Biochemist: An arginine on one of the target's helices sits among several nanobody side chains. The target is a family 2 G-protein coupled receptor domain-containing protein from Percomorphaceae fish.

Its sequence is: MSCNASNPEVQQKNREIVRRKILDNQYKCFEKINRDPPYNKSGLYCSRNWDGWLCWEDTPAGTYTFQNCPNYFDDFDPTEKATKYCGEDGQWFRHPDTNRTWSNYTLCNENTKAKLKVIYEISLF

The starting nanobody, numbered sequentially rather than by an antibody scheme, is: QVQLQESGGGLVQPGGSLRLSCAASGSTISNHEVGWYRQVPGKERELVATIDSEGDPLFADSARGRFTISRGNAKNTVYLQMNNLKPEDTAVYYCWSVNNEDNTGMTWGQGTQVTVSS

Here is the predicted structure of the unmutated complex.
């Protein structure tokens, strides 16, 4: 939604709203990471972490985990799923282009071109 | 590992001012997001203010217009200037720091008490 997008004051307020939402979720994530008990199953797993947007739980090696997309952006559909892959070696998937851990938000927006653009911009941050 | 030490808390009358400092050691915080939370006994910590690596501040509604936040990167320190203090500002103030580039955890200071009382 681009209503009032060219107004600098509206743009700044929108950025502040989004930043506040992210900070609140980051805080909640680190509190949960510290509060939750150690992983109590056998085998390799990926450790709980904050990826910059969402909090991911301890996840068995060789599996995908998923949760609703965040409500940070107007073009994100919070009923769609973000996903993250825990490799067989107990390490979170790393994007081959950046060699950084990466979560898949590609389904979160409603437009295929917008989704591809958002993924590319997220990967750069 | 980053370690954070708060200072500058104390007792002040309503309408007064305090300047809190968050000094970091062990690593630089110039590329971190650094901020202040406060906690009243029996309640969860609440955001007061943050400053990102580019120097852009964000304030809770209760702090907007009364508080400012700034970096002293040469001293590896972040400051919270609190003006026109009210009894409702009484709390333990915690500094925190997070490196948003590598998703390693958040580091908290030990807290400094601010008491606003007549």
């Amino acid at each position: 939604m681009s209503c009032n997008a060219s107004n600098p004051e509206v743009q700044q307020k929108n950025r502040e709203i989004v930043r506040r939402k992210i900070l609140d979720n980051q805080y909640k994530c680190f509190e949960k990471i510290n509060r939750d008990p150690p992983y109590n199953k056998s085998g390799l797993y990926c450790s709980r972490n904050w990826d910059g947007w969402l909090c991911w739980e301890d996840t068995p090696a060789g599996t995908y985990t998923f949760q609703n997309c965040p409500n940070y952006f107007d073009d994100f559909d919070p009923t769609e799923k973000a996903t993250k892959y825990c490799g067989e070696d107990g390490q979170w998937f790393r994007h081959p282009d950046t060699n950084r851990t990466w979560s898949n938000y590609t389904l979160c927006n409603e437009n295929t071109k917008a989704k591809l653009k958002v993924i590319y911009e997220i990967s750069l941050f | 590992q980053v370690q954070l030490q708060e200072s500058g808390g104390g007792l002040v009358q309503p309408g007064g001012s305090l300047r809190l400092s968050c000094a970091a050691s062990g690593s630089t915080i110039s590329n971190h997001e650094v901020g202040w939370y406060r906690q009243v006994p029996g309640k969860e910590r609440e955001l007061v203010a943050t400053i990102d690596s580019e120097g852009d501040p964000l304030f809770a509604d209760s702090a907007r217009g009364r508080f400012t936040i700034s970096r002293g990167n040469a001293k590896n320190t972040v400051y919270l200037q609190m003006n026109n203090l009210k009894p409702e500002d009484t709390a333990v103030y915690y500094c925190w720091s997070v490196n948003n580039e590598d998703n390693t955890g958040m580091t908290w200071g030990q807290g400094t008490q601010v008491t606003v009382s007549s």

What surrounds that arginine?

Structural biologist: That is target Arg19, met by binder Glu33, Thr50, Asp52, Asp56 and Leu58. Nearby, target Glu16 and Arg20 form salt bridges with the framework, while Leu23, Tyr27 and Phe30 offer nonpolar surface. Every structure and binding effect here comes from calculation, not measurement. Each design is compared with its parent, the best so far.

Biochemist: What does L58N do in CDR2?

Structural biologist: Leu58 lies against target Glu16, Arg19 and Arg20. The design is predicted to bind much more weakly, with no reliable placement on the target. Leucine probably covers the hydrocarbon stems of those charged residues better than polar asparagine can.

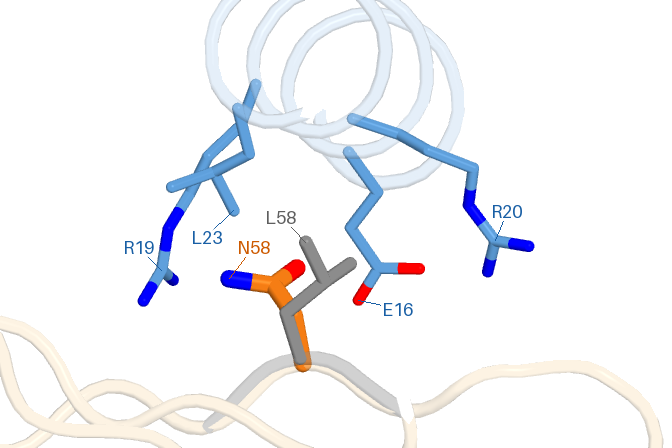
L58N near target Glu16, Arg19, Arg20 and Leu23, with the old side chain gray, the new one orange and target residues blue. These views use one predicted model apiece and draw its polar contacts as dashes; the discussion ignores those that don't recur across predictions.

Biochemist: And E33D, in CDR1?

Structural biologist: Glu33 forms a salt bridge with target Arg19. Predicted binding is about unchanged, so the parent stays. The shorter aspartate makes no consistent contact, though its charge may still suit the neighborhood.

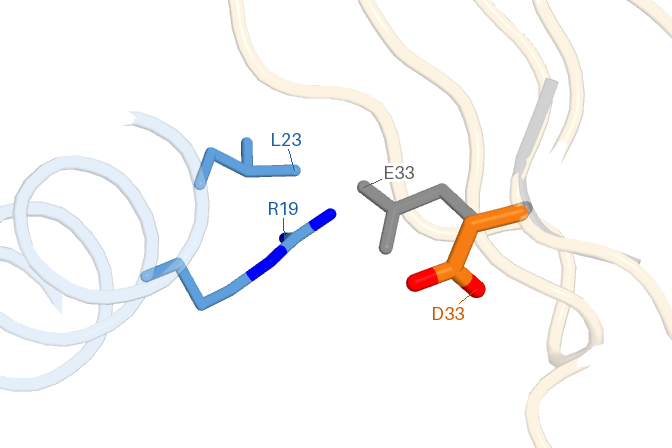
E33D beside target Arg19 and Leu23.

Biochemist: What about D52L?

Structural biologist: Asp52, in CDR2, rests against target Arg19 and pairs with its charge. The calculation disfavors this mutation. Leucine finds no lasting contact, and both the Thr50 hydrogen bond to Arg19 and Val98's packing on target Gln26 disappear. Losing an acid beside arginine is the likely cost.

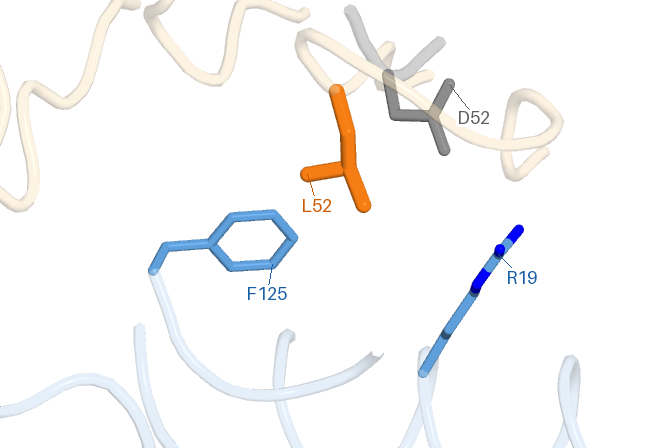
D52L with target Arg19 and Phe125.

Biochemist: How does I51W fare next door?

Structural biologist: Ile51 only grazes target Arg19. This design is predicted to bind more tightly and becomes the parent. Trp51 hydrogen-bonds to Arg19 through its backbone. Binder Glu33 gains a hydrogen bond to Gln26, Leu47 meets Leu23, and Asp52 pairs with Arg15. Meanwhile, Thr50 and Asp56 lose their hydrogen bonds to Arg19, and Val98 leaves Gln26. The bulky ring may work indirectly, by reseating the loop.

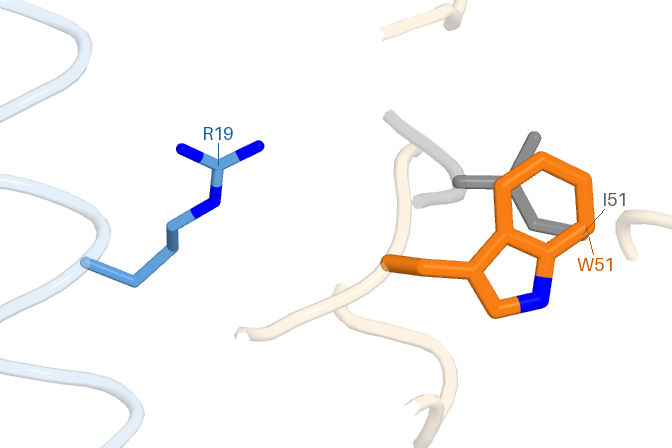
I51W beside target Arg19.

Biochemist: What happens with N103Q, in CDR3?

Structural biologist: Asn103 now just brushes target Asn49. The calculation shows no real preference, so the mutation is not kept. Glutamine rests against target Asp51, apparently adding little.

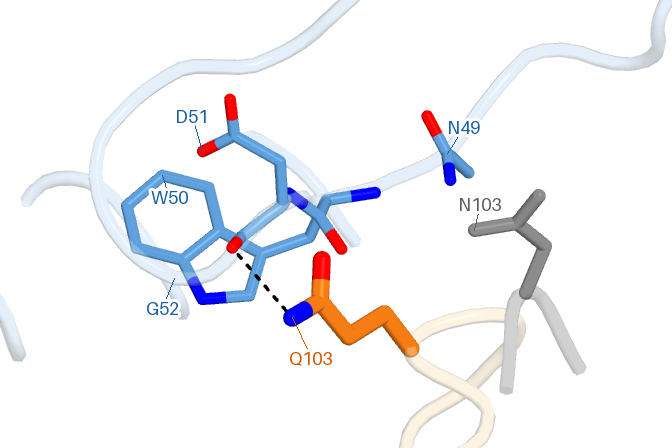
N103Q near target Asn49, Trp50, Asp51 and Gly52.

Biochemist: And E33S?

Structural biologist: In this parent, Glu33 engages both Arg19 and Gln26 on the target. Serine is strongly disfavored by the calculation, and no dependable pose emerges. Since aspartate is tolerated, negative charge may be what matters, although that comparison involves the earlier parent.

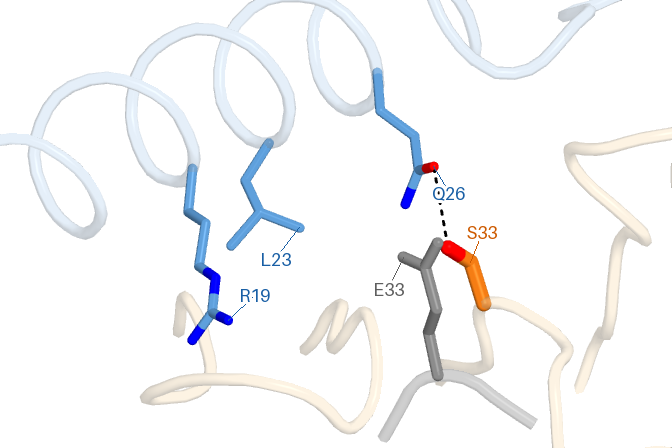
E33S with target Arg19, Leu23 and Gln26.

Biochemist: What does E101V change?

Structural biologist: Glu101, in CDR3, forms a salt bridge with target Arg100. Predicted binding hardly moves, and the parent stands. Valine has no stable contact, suggesting that the bridge contributes little, as is common for ion pairs exposed to water.

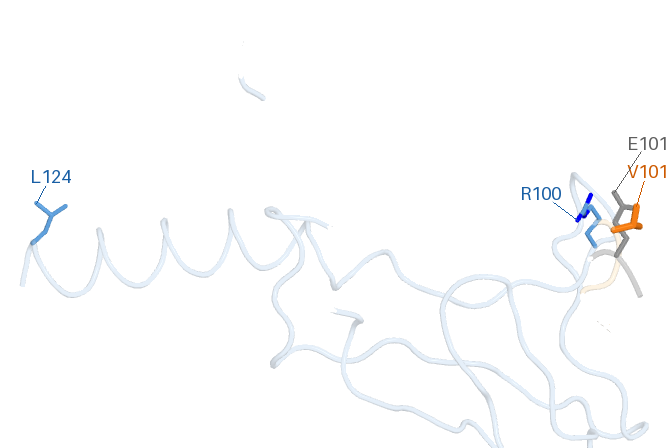
E101V near target Arg100 and Leu124.

Biochemist: How about F59Q, in CDR2?

Structural biologist: Phe59 hydrogen-bonds to target Arg20 through its backbone. Much weaker binding is predicted, without a trustworthy pose. Glutamine has the same backbone, so the contact does not explain this. Perhaps the ring supports the nanobody's local structure.

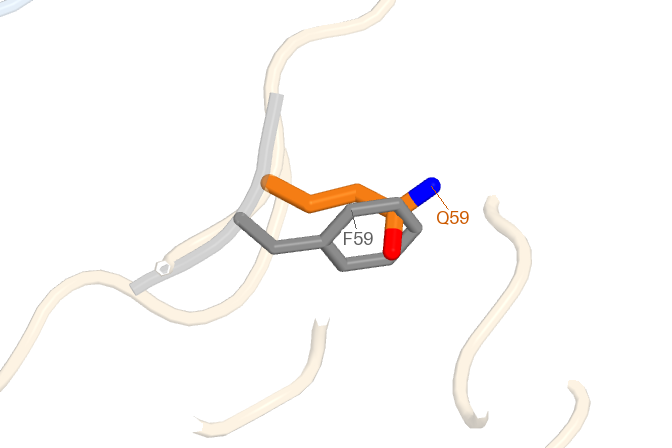
F59Q, with no target residue close enough to be drawn.

Biochemist: And T104P, in CDR3?

Structural biologist: Thr104 has no consistent contact with the target. The calculation favors proline, which joins Trp51 in the new parent. Pro104 lightly touches target Phe30, Asn49 and Trp50, and binder Asp102 gains a salt bridge with Arg94. Proline restricts the backbone, so it may hold the loop in a useful shape.

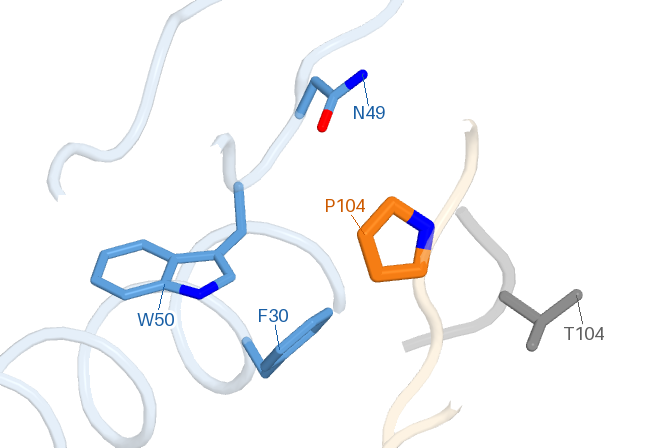
T104P near target Phe30, Asn49 and Trp50.

Biochemist: What comes of N100E in the same loop?

Structural biologist: Binder Asn100 makes only glancing contact with target Arg100. The design is predicted to bind far more weakly and cannot be placed with confidence. That slight contact offers no explanation, but a third consecutive acid, beside Glu101 and Asp102, might distort the loop.

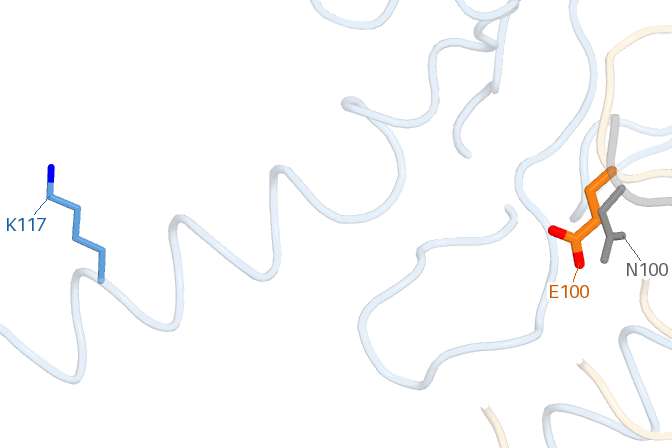
N100E with target Lys117.

Biochemist: What about F59L?

Structural biologist: Phe59 still makes its backbone hydrogen bond to target Arg20. The calculation heavily disfavors leucine and yields no convincing pose. With both polar and aliphatic replacements faring poorly, the ring's size or shape seems important.

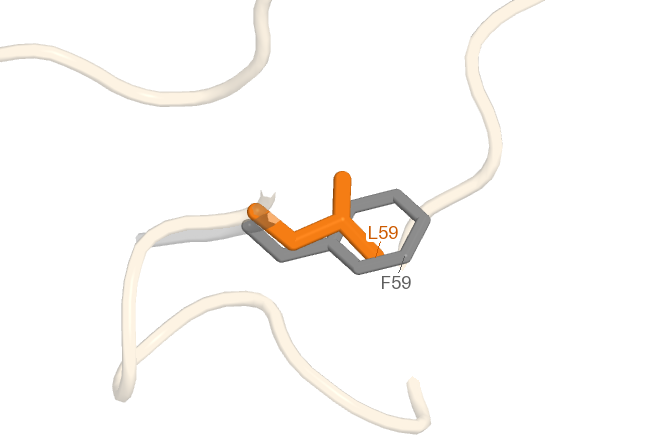
F59L, with no target residue within drawing range.

Biochemist: And N103Q on the current parent?

Structural biologist: Here Asn103 has no persistent target contact. Tighter binding is predicted, and this design becomes the parent. Gln103 hydrogen-bonds to the backbone of target Arg48 and lies against Asn49, while binder Asp102 gains a hydrogen bond to Thr101. Only Pro104 distinguishes this from the earlier N103Q design, so proline probably positions the longer amide to reach its partner.

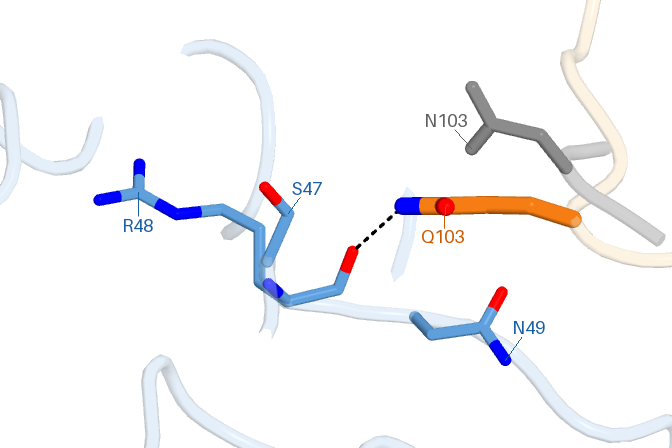
N103Q beside target Ser47, Arg48 and Asn49.

Biochemist: How does Q103H compare?

Structural biologist: It replaces the glutamine that meets target Arg48 and Asn49. The design is predicted to bind more weakly. Histidine keeps no regular contact. Binder Asp102 loses its packing on Arg100 and a hydrogen bond to the Thr101 backbone, and Glu33 releases Gln26, although Val98 regains it. A rigid ring presumably cannot reproduce glutamine's flexible reach.

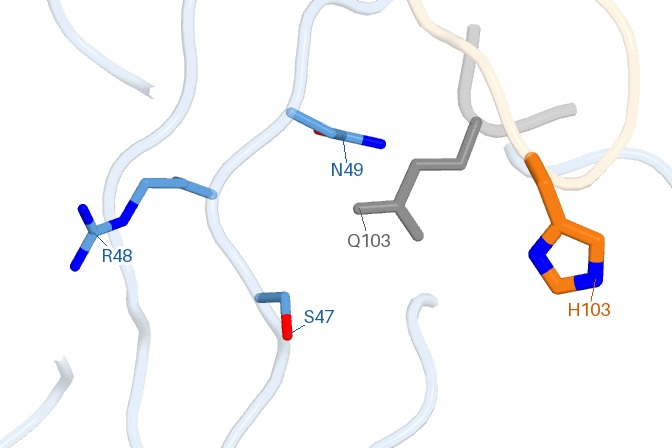
Q103H beside target Ser47, Arg48 and Asn49.

Biochemist: What does L58K do?

Structural biologist: Leu58 still covers target Glu16, Arg19 and Arg20. Lysine is sharply disfavored by the calculation, leaving the pose uncertain. Its charge could repel the arginines, but the asparagine result points to a shared cause, the loss of leucine's nonpolar packing.

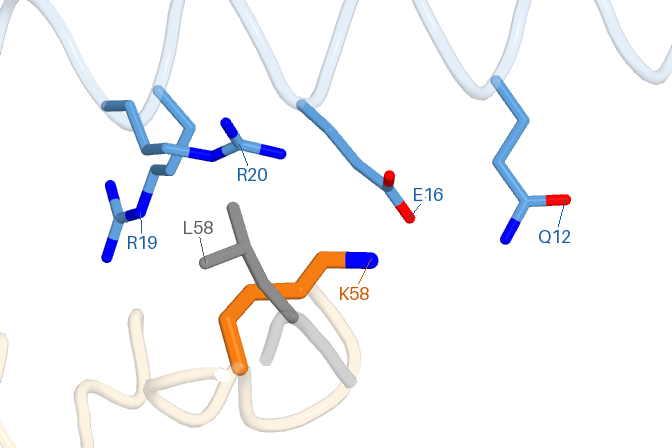
L58K near target Gln12, Glu16, Arg19 and Arg20.

Biochemist: And D52L on this parent?

Structural biologist: Asp52 now pairs with target Arg15 while resting on Arg19. Predicted binding is far weaker, and no credible pose remains. Leucine is disfavored in both parents, consistent with a need for negative charge near these arginines.

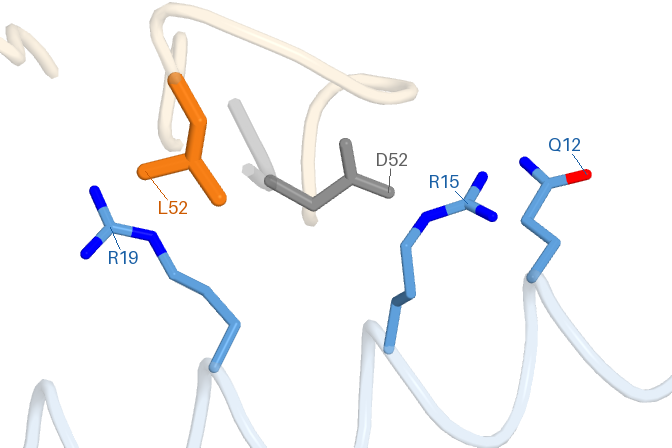
D52L near target Gln12, Arg15 and Arg19.

Biochemist: What about V98P, in CDR3?

Structural biologist: Val98 sits against target Phe30. The design is predicted to bind much more weakly, with no well-defined pose. Proline lacks a backbone amide hydrogen and may disrupt the strand leading into the loop, as well as that packing.

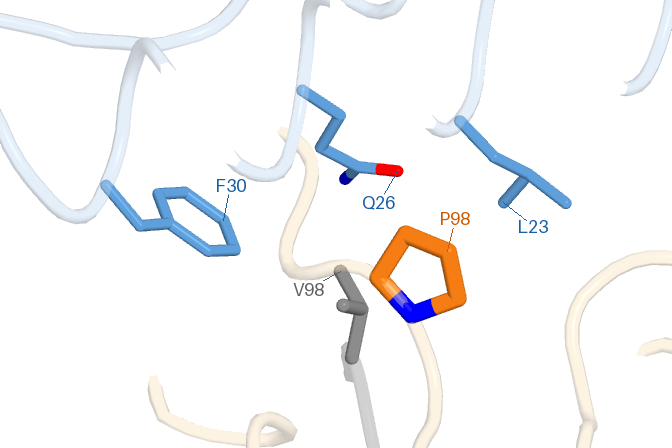
V98P with target Leu23, Gln26 and Phe30.

Biochemist: Which design is best overall?

Structural biologist: The one carrying I51W, T104P and N103Q. It is predicted to bind far more tightly than the starting nanobody, though confidence in its modelled interface is only moderate.

Its sequence is: QVQLQESGGGLVQPGGSLRLSCAASGSTISNHEVGWYRQVPGKERELVATWDSEGDPLFADSARGRFTISRGNAKNTVYLQMNNLKPEDTAVYYCWSVNNEDQPGMTWGQGTQVTVSS

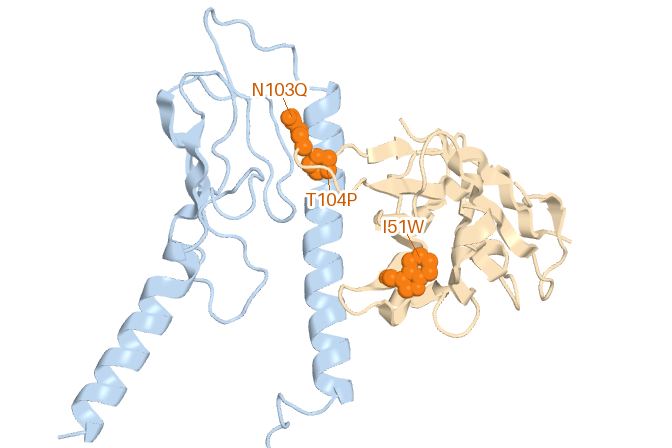
The whole final complex, with the target pale blue, the binder pale orange and side chains that differ from the start shown as orange spheres.

Biochemist: So what does this target want from a binder?

Structural biologist: The predictions favor acids at binder positions 33 and 52, facing Arg19 and Arg15, with leucine at 58 across the stems of Glu16, Arg19 and Arg20. Tryptophan at 51 and phenylalanine at 59 seem to support that surface. In CDR3, they favor valine at 98 against Phe30, proline at 104 against Phe30 and Trp50, and, alongside that proline, glutamine at 103 reaching the Arg48 backbone.

Other modelled contacts are not probed by mutation. Binder Asp102 engages Arg94 and Thr101, Asp61 and Arg64 pair with Arg20 and Glu16, Leu47 and Trp96 cover Leu23, and Tyr37 and Trp108 cover Tyr27.

The calculations argue against removing the charge at 33 or 52, putting polar residues at 58, or losing the ring at 59. They also disfavor proline at 98, glutamate at 100 and histidine at 103.